# Substitutions in an antibody against tubulin-specific chaperone A

Target, tubulin-specific chaperone A: MADPRVKELKIKTGVVKRLVKERESYEKEAEQHATKVEKMKAEGGDEYVIRKAVEVLQETRQMVPDCTRRLQQAVDDLSRLTESSEKDLAETEEFQTARTQLTTAQAALKA

Starting antibody Fv, with heavy (HC) and light (LC) chains each numbered sequentially: VH: QVQLVQSGAEVKKPGASVKVSCKAFGYTFTDYDIHWVRQAPGQGLEWVGWIMPDFGAANYAQKFQGRVTMTRDTSISTAYMELSRLRSDDTAVYYCARAGYFSFVMAIWGQGTMVTVSS VL: DIQMTQSPSSVSASVGDRVTIACRASESISFYLNWYQQRPGKAPQLLIYAARKLQSGVPSRFSGSGSGTDFTLTINSLQPEDFATYYCQQYQNYPYTFGGGTKLEIK

Folding the sequences together gives this model.
């Protein structure tokens, strides 16, 4: 009947796709906040306000490494599934989609 | 204008099945996941499961595995939750909720569907 | 599954009070925690995501803090519309479990 690995491929591929998007969101937020802090410094803003903005930036920056770990773990998990499934499932749409998503996610991790 | 509209209240007998619909408006349906959450009268929120509309794949809390099926019809931007072999403790309000684009966050909720299971 | 424990289960407070609600995860969930408000007879509404980030349109009297396993929601000047039940929810990994809720009542 249906191979349970087909459903598993769909789920793990979907999780990787979502984690790529989530990491991008936190990266963008950190970059935007860093720009705001640099502008405050350049304009000679209040020292206390700048210090608080730097604390928020540091918190935001910590979100990216953690999201990266989650994404890497999901990528490793999906990669192992594709390796163990290749002989039997290589021609399925689900397997091919997983391989494409892995390529996208690996490129995101390298950047 | 992002909105989720659910089907109306249902009264069912033990052993029956119920299928609740959740129609999405105001966004690209396949871009965001749909979660299903239930709440028994006077009780807290309980996560039932989630469907990824782009993949058509769903995952369920262990408690519901084997009794729940989550599907979607992308042509009408609608998600469905079907719960079978109903029993009295399945009486609850069932909510659909859309996940956020940038996180696994339930940002938009439907109005809820009351399902009553009684003899 | 990651278990979420909320305390207290209920709290009575007056308009203007500062209220703090706690949520603890059975294992580290980093910052992957949401807070929801549910008014009687209504669907839940997202207040805070990523432990401390306010959802658009949420008043600044709401704040979140914590990371790892211990989190708090704080309401700094309680308003009449804040009497509701509050739920935490982790999103580190599925199943995306909720805390048991904290009912905030008018004293």
């Amino acid at each position: 009947m249906a191979d349970p690995r087909v459903k598993e491929l769909k789920i793990k591929t979907g999780v990787v796709k979502r984690l790529v998007k989530e990491r991008e969101s936190y990266e963008k937020e950190a970059e935007q906040h860093a720009t705001k802090v640099e502008k405050m410094k350049a304009e000679g803003g209040d020292e206390y306000v700048i210090r608080k903005a730097v604390e928020v930036l540091q918190e935001t920056r910590q979100m990216v490494p953690d999201c990266t770990r989650r994404l890497q773990q999901a990528v490793d998990d999906l990669s192992r599934l594709t390796e163990s499934s290749e002989k039997d499932l290589a021609e399925t749409e689900e397997f091919q989609t997983a391989r494409t998503q892995l390529t996208t996610a690996q490129a995101a991790l390298k950047a | 204008q992002v909105q989720l509209v659910q089907s109306g209240a249902e009264v069912k007998k033990p052993g029956a099945s119920v299928k609740v619909s959740c129609k999405a408006f105001g966004y690209t349906f396949t871009d965001y996941d749909i979660h299903w959450v239930r709440q028994a009268p006077g009780q807290g929120l309980e996560w039932v499961g989630w469907i990824m509309p782009d993949f058509g794949a769903a995952n369920y809390a262990q408690k519901f595995q084997g009794r729940v099926t989550m599907t979607r019809d992308t042509s009408i931007s609608t998600a469905y939750m079907e719960l079978s072999r109903l029993r009295s403790d399945d009486t609850a309000v069932y909510y659909c909720a859309r996940a956020g684009y940038f996180s696994f966050v339930m940002a938009i909720w439907g109005q809820g569907t009351m399902v009553t299971v009684s003899s | 599954d990651i278990q979420m424990t909320q305390s207290p289960s209920s709290v009575s407070a007056s308009v203007g009070d500062r209220v703090t609600i706690a949520c603890r995860a059975s294992e580290s969930i980093s910052f992957y925690l949401n807070w929801y408000q549910q008014r009687p007879g209504k669907a839940p509404q997202l207040l805070i995501y990523a432990a401390r980030k306010l959802q658009s349109g949420v008043p600044s009297r709401f704040s979140g803090s914590g990371s790892g396993t211990d989190f708090t929601l704080t309401i700094n000047s309680l308003q009449p519309e804040d009497f509701a039940t509050y739920y935490c929810q982790q999103y580190q990994n599925y199943p995306y479990t909720f805390g048991g809720g904290t009912k905030l009542e008018i004293k």

All structures and effects described here came from a predictive model rather than measurement, and real binding may differ.

## Design 1

Changing HC aspartate 33 to tyrosine, in CDR-H1, produced a large predicted loss. The aspartate had rested against target Arg18 and formed a salt bridge with it, whereas the tyrosine variant could not be placed reliably. Replacing a small, complementary charge with a bulky neutral ring probably disrupted this pairing.

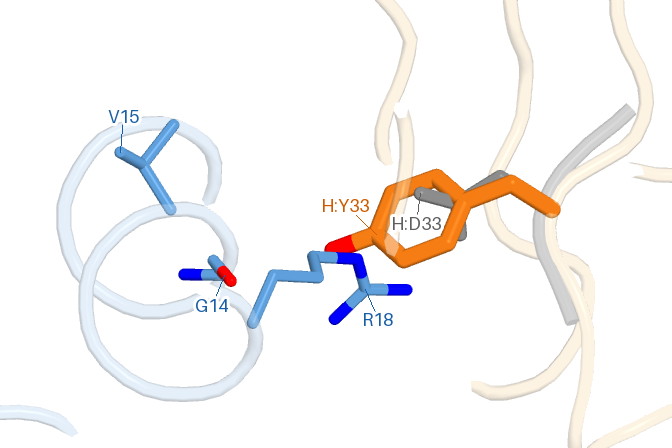
HC aspartate 33 to tyrosine, overlaid on the parent's pose, with the old side chain gray, the new one orange and target Gly14, Val15 and Arg18 blue. Each close-up shows one of several predicted models, with close polar atoms joined by dashes; some don't hold up in repeat predictions, and the text doesn't count them.

## Design 2

HC valine 105 to alanine, in CDR-H3, left the prediction essentially unchanged. Neither residue touched the target consistently. Contacts shifted elsewhere, including a new hydrogen bond from the HC Ala58 backbone to target Lys7, but without net benefit, so the starting antibody remained the parent sequence.

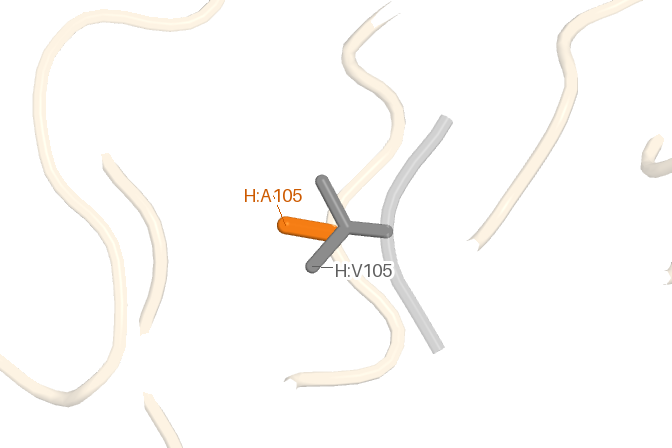
HC valine 105 to alanine, with no target residue near enough to show.

## Design 3

With HC phenylalanine 102 to histidine, in CDR-H3, the modelled interface improved. Phenylalanine had simply leaned on target Ser25. Histidine kept that contact, reached target Tyr26 and hydrogen-bonded to Glu22 and Glu29, suggesting that a polar ring suited this acidic patch. The same glutamates gained hydrogen bonds from the HC Ser103 backbone and LC Tyr49, respectively. This became the parent sequence.

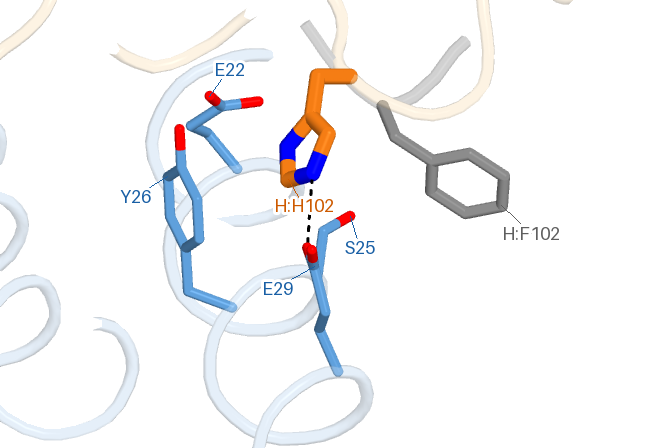
HC phenylalanine 102 to histidine, beside target Glu22, Ser25, Tyr26 and Glu29.

## Design 4

HC phenylalanine 104 to tyrosine, also in CDR-H3, came out behind in the prediction. Phenylalanine had packed against target Arg18 and Leu19, but tyrosine held no lasting contact, and HC Asp33, Met52 and Ser103 lost their packing against that arginine. The added hydroxyl may have been too bulky or polar for a snug site.

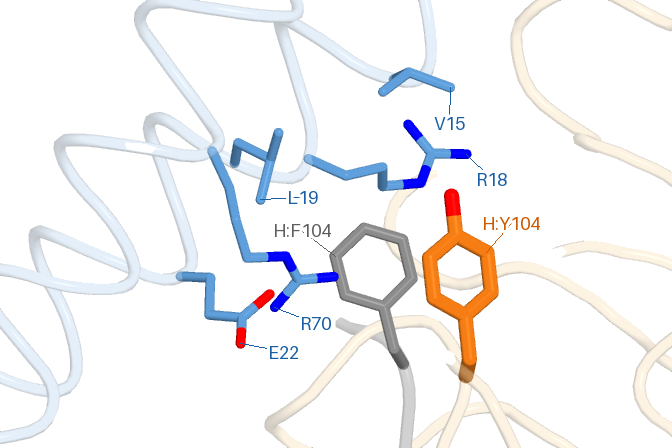
HC phenylalanine 104 to tyrosine, near target Arg18, Leu19 and Glu22.

## Design 5

Pairing HC serine 103 to proline in CDR-H3 with LC tyrosine 94 to phenylalanine in CDR-L3 gave a predicted gain. Serine had touched target Arg18 and made a backbone hydrogen bond to Glu22. Proline, which lacks a backbone NH, instead lay against target Arg18, Lys21 and Glu22. Neither LC residue 94 engaged the target consistently. Both substitutions entered the parent sequence, although their contributions could not be separated.

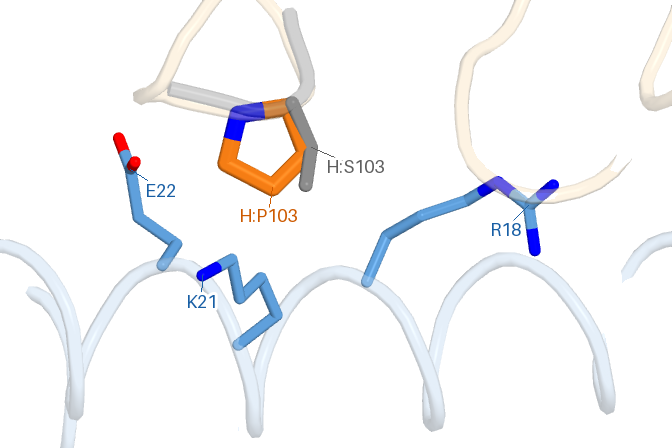
HC serine 103 to proline, with target Arg18, Lys21 and Glu22.

## Design 6

Predicted binding was much weaker after changing HC methionine 52 to aspartate in CDR-H2. Methionine had covered target Ile11, Gly14 and Arg18, while aspartate only grazed Lys17. HC Asp54 also lost its salt bridge to target Arg18. A short, charged group apparently could not replace a long nonpolar chain over the helix surface left open by glycine.

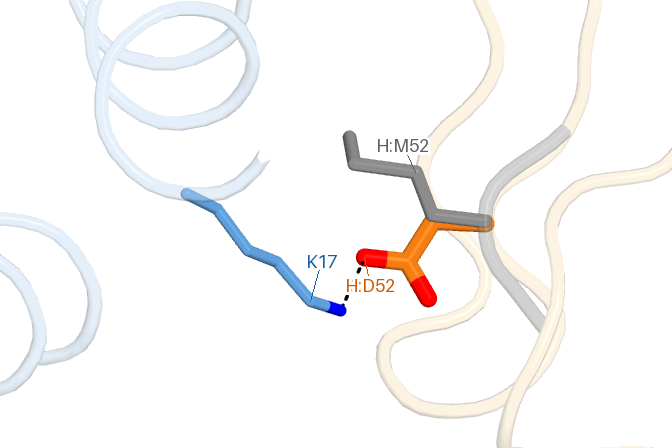
HC methionine 52 to aspartate near target Lys17, with the parent overlaid on the new pose.

## Design 7

LC phenylalanine 31 to tryptophan and LC tyrosine 32 to glutamate, both in CDR-L1, had a negative predicted effect. Tryptophan retained contacts with target Tyr26, Met63 and Asp66 and added Cys67. Glutamate exchanged tyrosine's hydrogen bonds to target Asp66 and Arg70 for a salt bridge to Arg70, but brought its negative charge close to Asp66. That repulsion may have contributed, though either substitution could have been responsible.

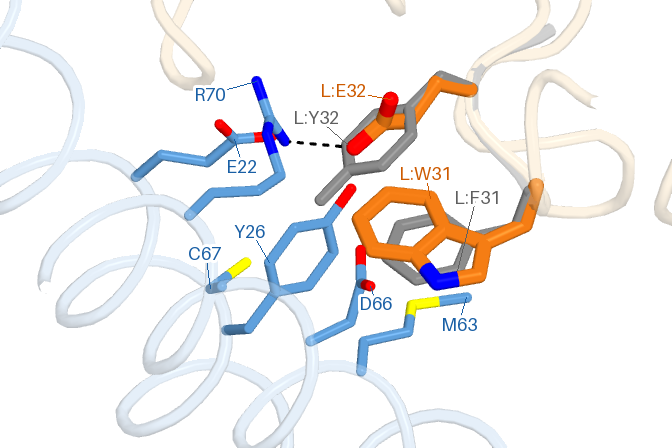
LC phenylalanine 31 to tryptophan and tyrosine 32 to glutamate, near target Tyr26, Met63, Asp66, Cys67 and Arg70.

## Design 8

In the framework, LC tyrosine 49 to phenylalanine made little predicted difference. Removing the hydroxyl eliminated a hydrogen bond to target Glu29, while LC Lys53 gained packing against target Tyr26 and Thr60. The bond seemed dispensable or compensated for, and the parent sequence kept tyrosine.

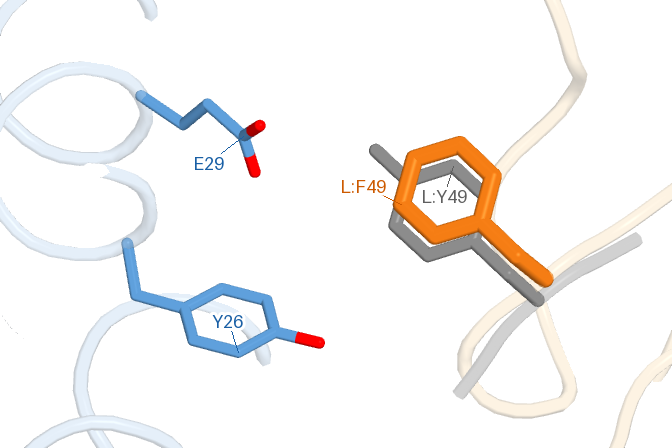
LC tyrosine 49 to phenylalanine, with target Tyr26 and Glu29.

## Design 9

The modelled interface deteriorated with LC tyrosine 32 to serine in CDR-L1. Tyrosine had both packed against and hydrogen-bonded to target Asp66 and Arg70, which serine scarcely reached. HC His102 also lost its hold on target Glu22. As serine still offered a hydroxyl, the ring's reach and surface probably mattered, consistent with design 7.

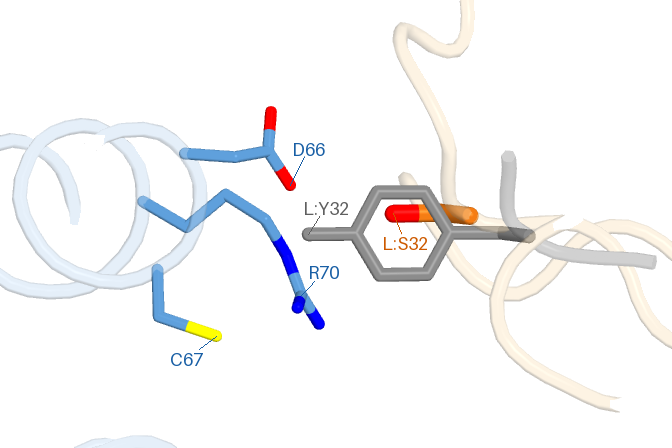
LC tyrosine 32 to serine, beside target Asp66, Cys67 and Arg70.

## Design 10

HC proline 103 to serine in CDR-H3, combined with LC arginine 52 to lysine in CDR-L2, came out level in the prediction. Serine gave up packing against target Lys21 and Glu22 but recovered its backbone hydrogen bond to Glu22 and bonded to the Arg18 backbone. Lysine preserved arginine's salt bridge to target Glu59. The parent sequence stayed, but the result cautioned against crediting proline alone for design 5.

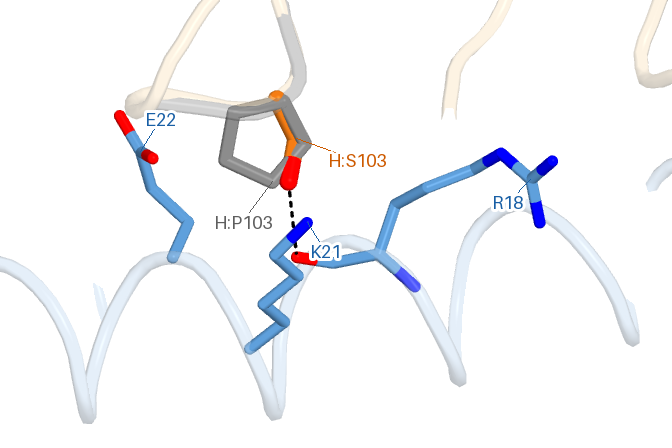
HC proline 103 to serine, with target Arg18, Lys21 and Glu22.

## Design 11

Together, HC histidine 102 to arginine in CDR-H3 and LC lysine 53 to asparagine in CDR-L2 brought a predicted loss. Arginine formed a salt bridge with target Glu29 but lacked histidine's contacts with Glu22 and Tyr26. Asparagine replaced lysine's salt bridge to target Glu29 with a hydrogen bond and no longer reached His33, Thr60 or Met63. Losing histidine's fit was a plausible cause, though it was not tested separately.

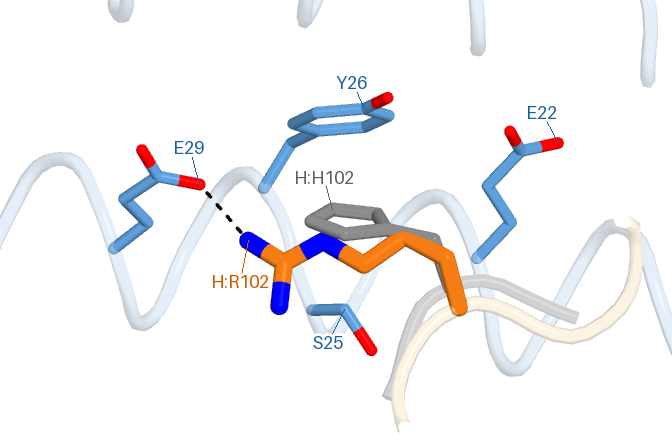
HC histidine 102 to arginine, near target Glu22, Ser25, Tyr26 and Glu29.

## Design 12

The predicted effect of LC arginine 52 to tyrosine, in CDR-L2, was neutral. Tyrosine surrendered the salt bridge to target Glu59, but packed against Val56 and Glu59 and hydrogen-bonded to Thr60 and the nearby backbone. LC Phe31 and Ala50 lost some packing. These exchanges seemed to cancel, and arginine was retained.

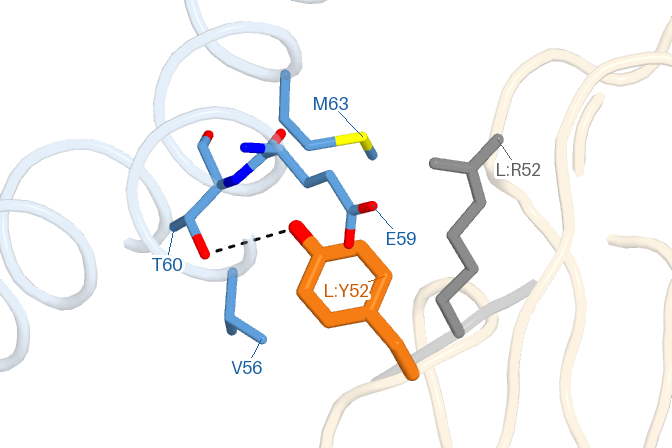
LC arginine 52 to tyrosine, with target Val56, Glu59, Thr60 and Met63.

## Design 13

Changing LC lysine 53 to leucine, in CDR-L2, made predicted binding stronger. Lysine had made a salt bridge to target Glu29, hydrogen-bonded to His33 and Thr60, and touched Met63, whereas leucine merely rested against Glu59. LC Tyr32 gained contact with target Met63, and LC Arg52 traded its salt bridge for a hydrogen bond to target Gln62.

These contacts did not readily explain the gain, although leucine may have avoided the cost of partly burying a charge. It joined the parent sequence.

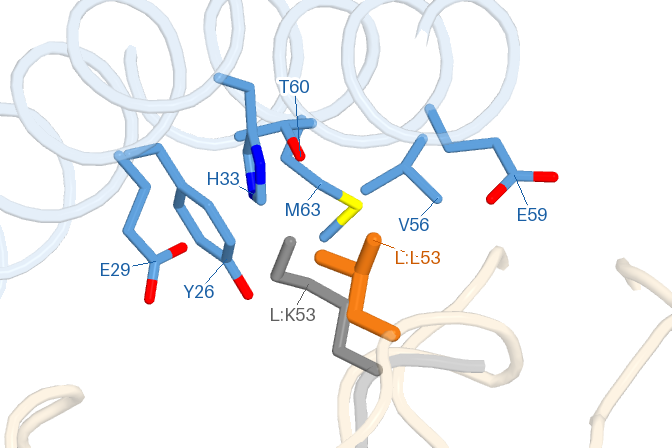
LC lysine 53 to leucine, among target Glu29, His33, Glu59, Thr60 and Met63.

## Design 14

LC serine 30 to asparagine, in CDR-L1, left predicted binding about the same. Serine had only brushed target Asp66, and the longer asparagine hydrogen-bonded to it. Such a bond may do little more than replace one with water, and the substitution was not kept.

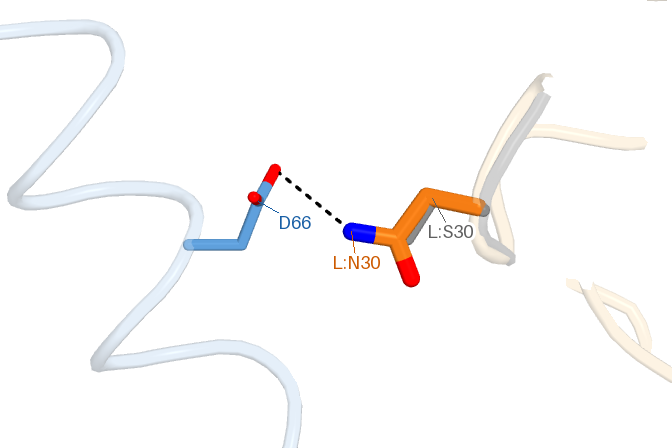
LC serine 30 to asparagine, beside target Asp66.

## Design 15

HC methionine 52 to glutamine in CDR-H2, with LC leucine 53 to tyrosine in CDR-L2, came out far behind in the prediction. Glutamine still touched target Gly14 and Arg18 but lost Ile11. Tyrosine exchanged leucine's contact with target Glu59 for packing against Val56 and Met63 and a hydrogen bond to Thr60. A preference for nonpolar character at HC position 52 would fit both this and design 6, but the tyrosine could also have been costly.

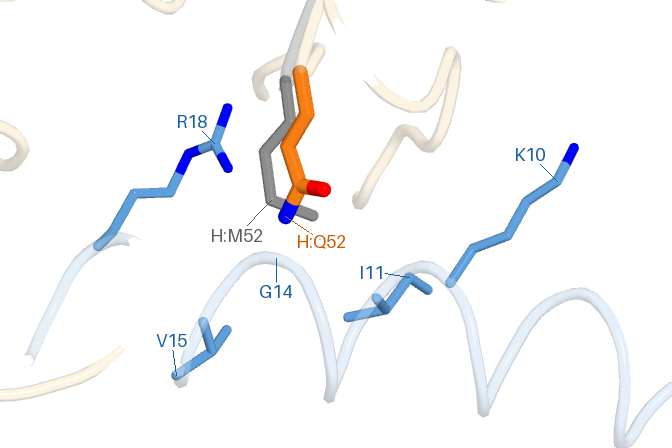
HC methionine 52 to glutamine, near target Ile11, Gly14 and Arg18.

## Design 16

Neither a predicted gain nor a loss followed HC alanine 57 to glutamine in CDR-H2. Alanine had touched target Lys10, and glutamine extended to Lys7 and Ile11 as well. The cost of ordering a flexible side chain perhaps offset the extra contact, and alanine stayed.

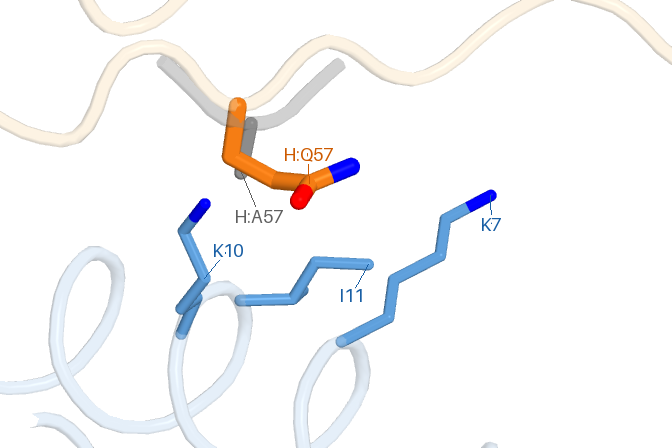
HC alanine 57 to glutamine, with target Lys7, Lys10 and Ile11.

## Design 17

With HC tyrosine 101 to leucine, in CDR-H3, the modelled interface fared about as well as before. Packing against target Ser25 and Glu29 disappeared, but the backbone hydrogen bond to Ser25 survived, suggesting that the ring added little. The parent sequence was unchanged.

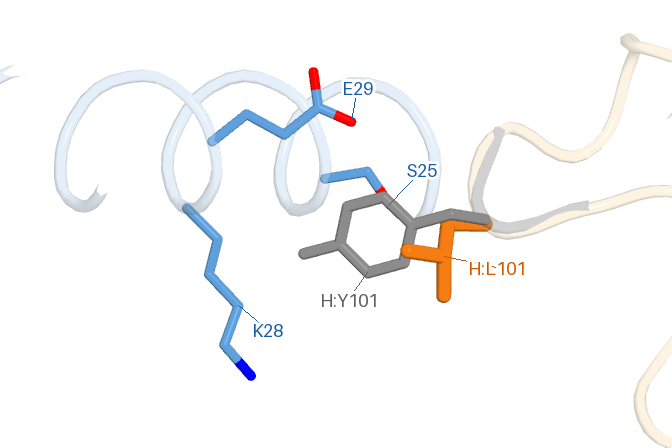
HC tyrosine 101 to leucine, near target Ser25, Lys28 and Glu29.

## Design 18

HC tyrosine 101 to valine, at the same CDR-H3 site, finished roughly even in the prediction and was not adopted. Valine likewise lost the ring's packing while keeping the backbone hydrogen bond to target Ser25. This position seemed to work mainly through its backbone.

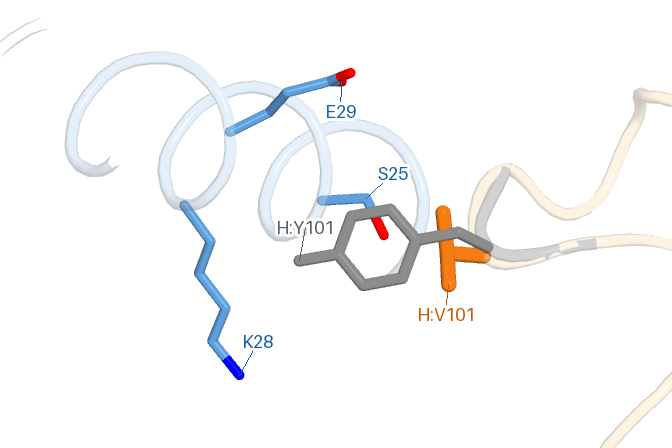
HC tyrosine 101 to valine, near target Ser25, Lys28 and Glu29.

## The resulting antibody and what the target wants

Design 13 was the best overall, far ahead of the start in the prediction and with a confidently modelled interface. It carried HC phenylalanine 102 to histidine, HC serine 103 to proline, LC lysine 53 to leucine and LC tyrosine 94 to phenylalanine.

Final sequence: VH: QVQLVQSGAEVKKPGASVKVSCKAFGYTFTDYDIHWVRQAPGQGLEWVGWIMPDFGAANYAQKFQGRVTMTRDTSISTAYMELSRLRSDDTAVYYCARAGYHPFVMAIWGQGTMVTVSS VL: DIQMTQSPSSVSASVGDRVTIACRASESISFYLNWYQQRPGKAPQLLIYAARLLQSGVPSRFSGSGSGTDFTLTINSLQPEDFATYYCQQYQNFPYTFGGGTKLEIK

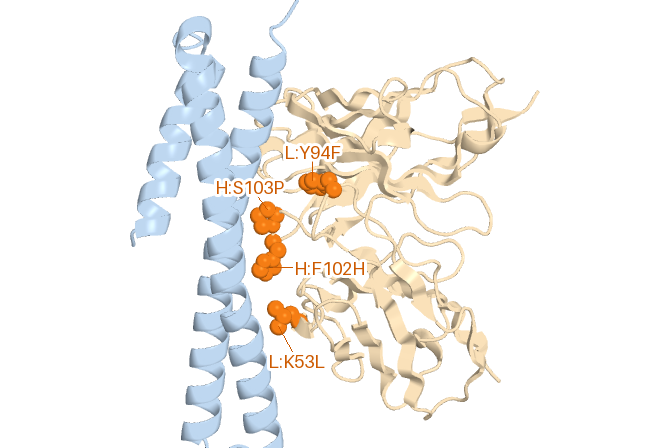
The final complex, with the target pale blue, the antibody pale orange and side chains that differ from the start as orange spheres.

Around target Arg18, the predictions favored a complementary charge at HC Asp33, flanked by nonpolar packing from HC Met52 and Phe104. Between target Glu22 and Glu29 they favored the hydrogen-bonding ring of HC His102, and across target Asp66 and Arg70 the long, neutral LC Tyr32. Leucine was preferred to lysine at LC position 53, while the separate value of HC Pro103 and LC Phe94 remained unresolved.

HC positions 57, 101 and 105 and LC positions 30, 49 and 52 tolerated the substitutions tried, and added contacts there brought no predicted gain. The predictions argued against a bulky neutral residue at HC position 33, a short charged or possibly any polar one at HC position 52, a hydroxyl on HC Phe104, and removal of the ring from LC Tyr32.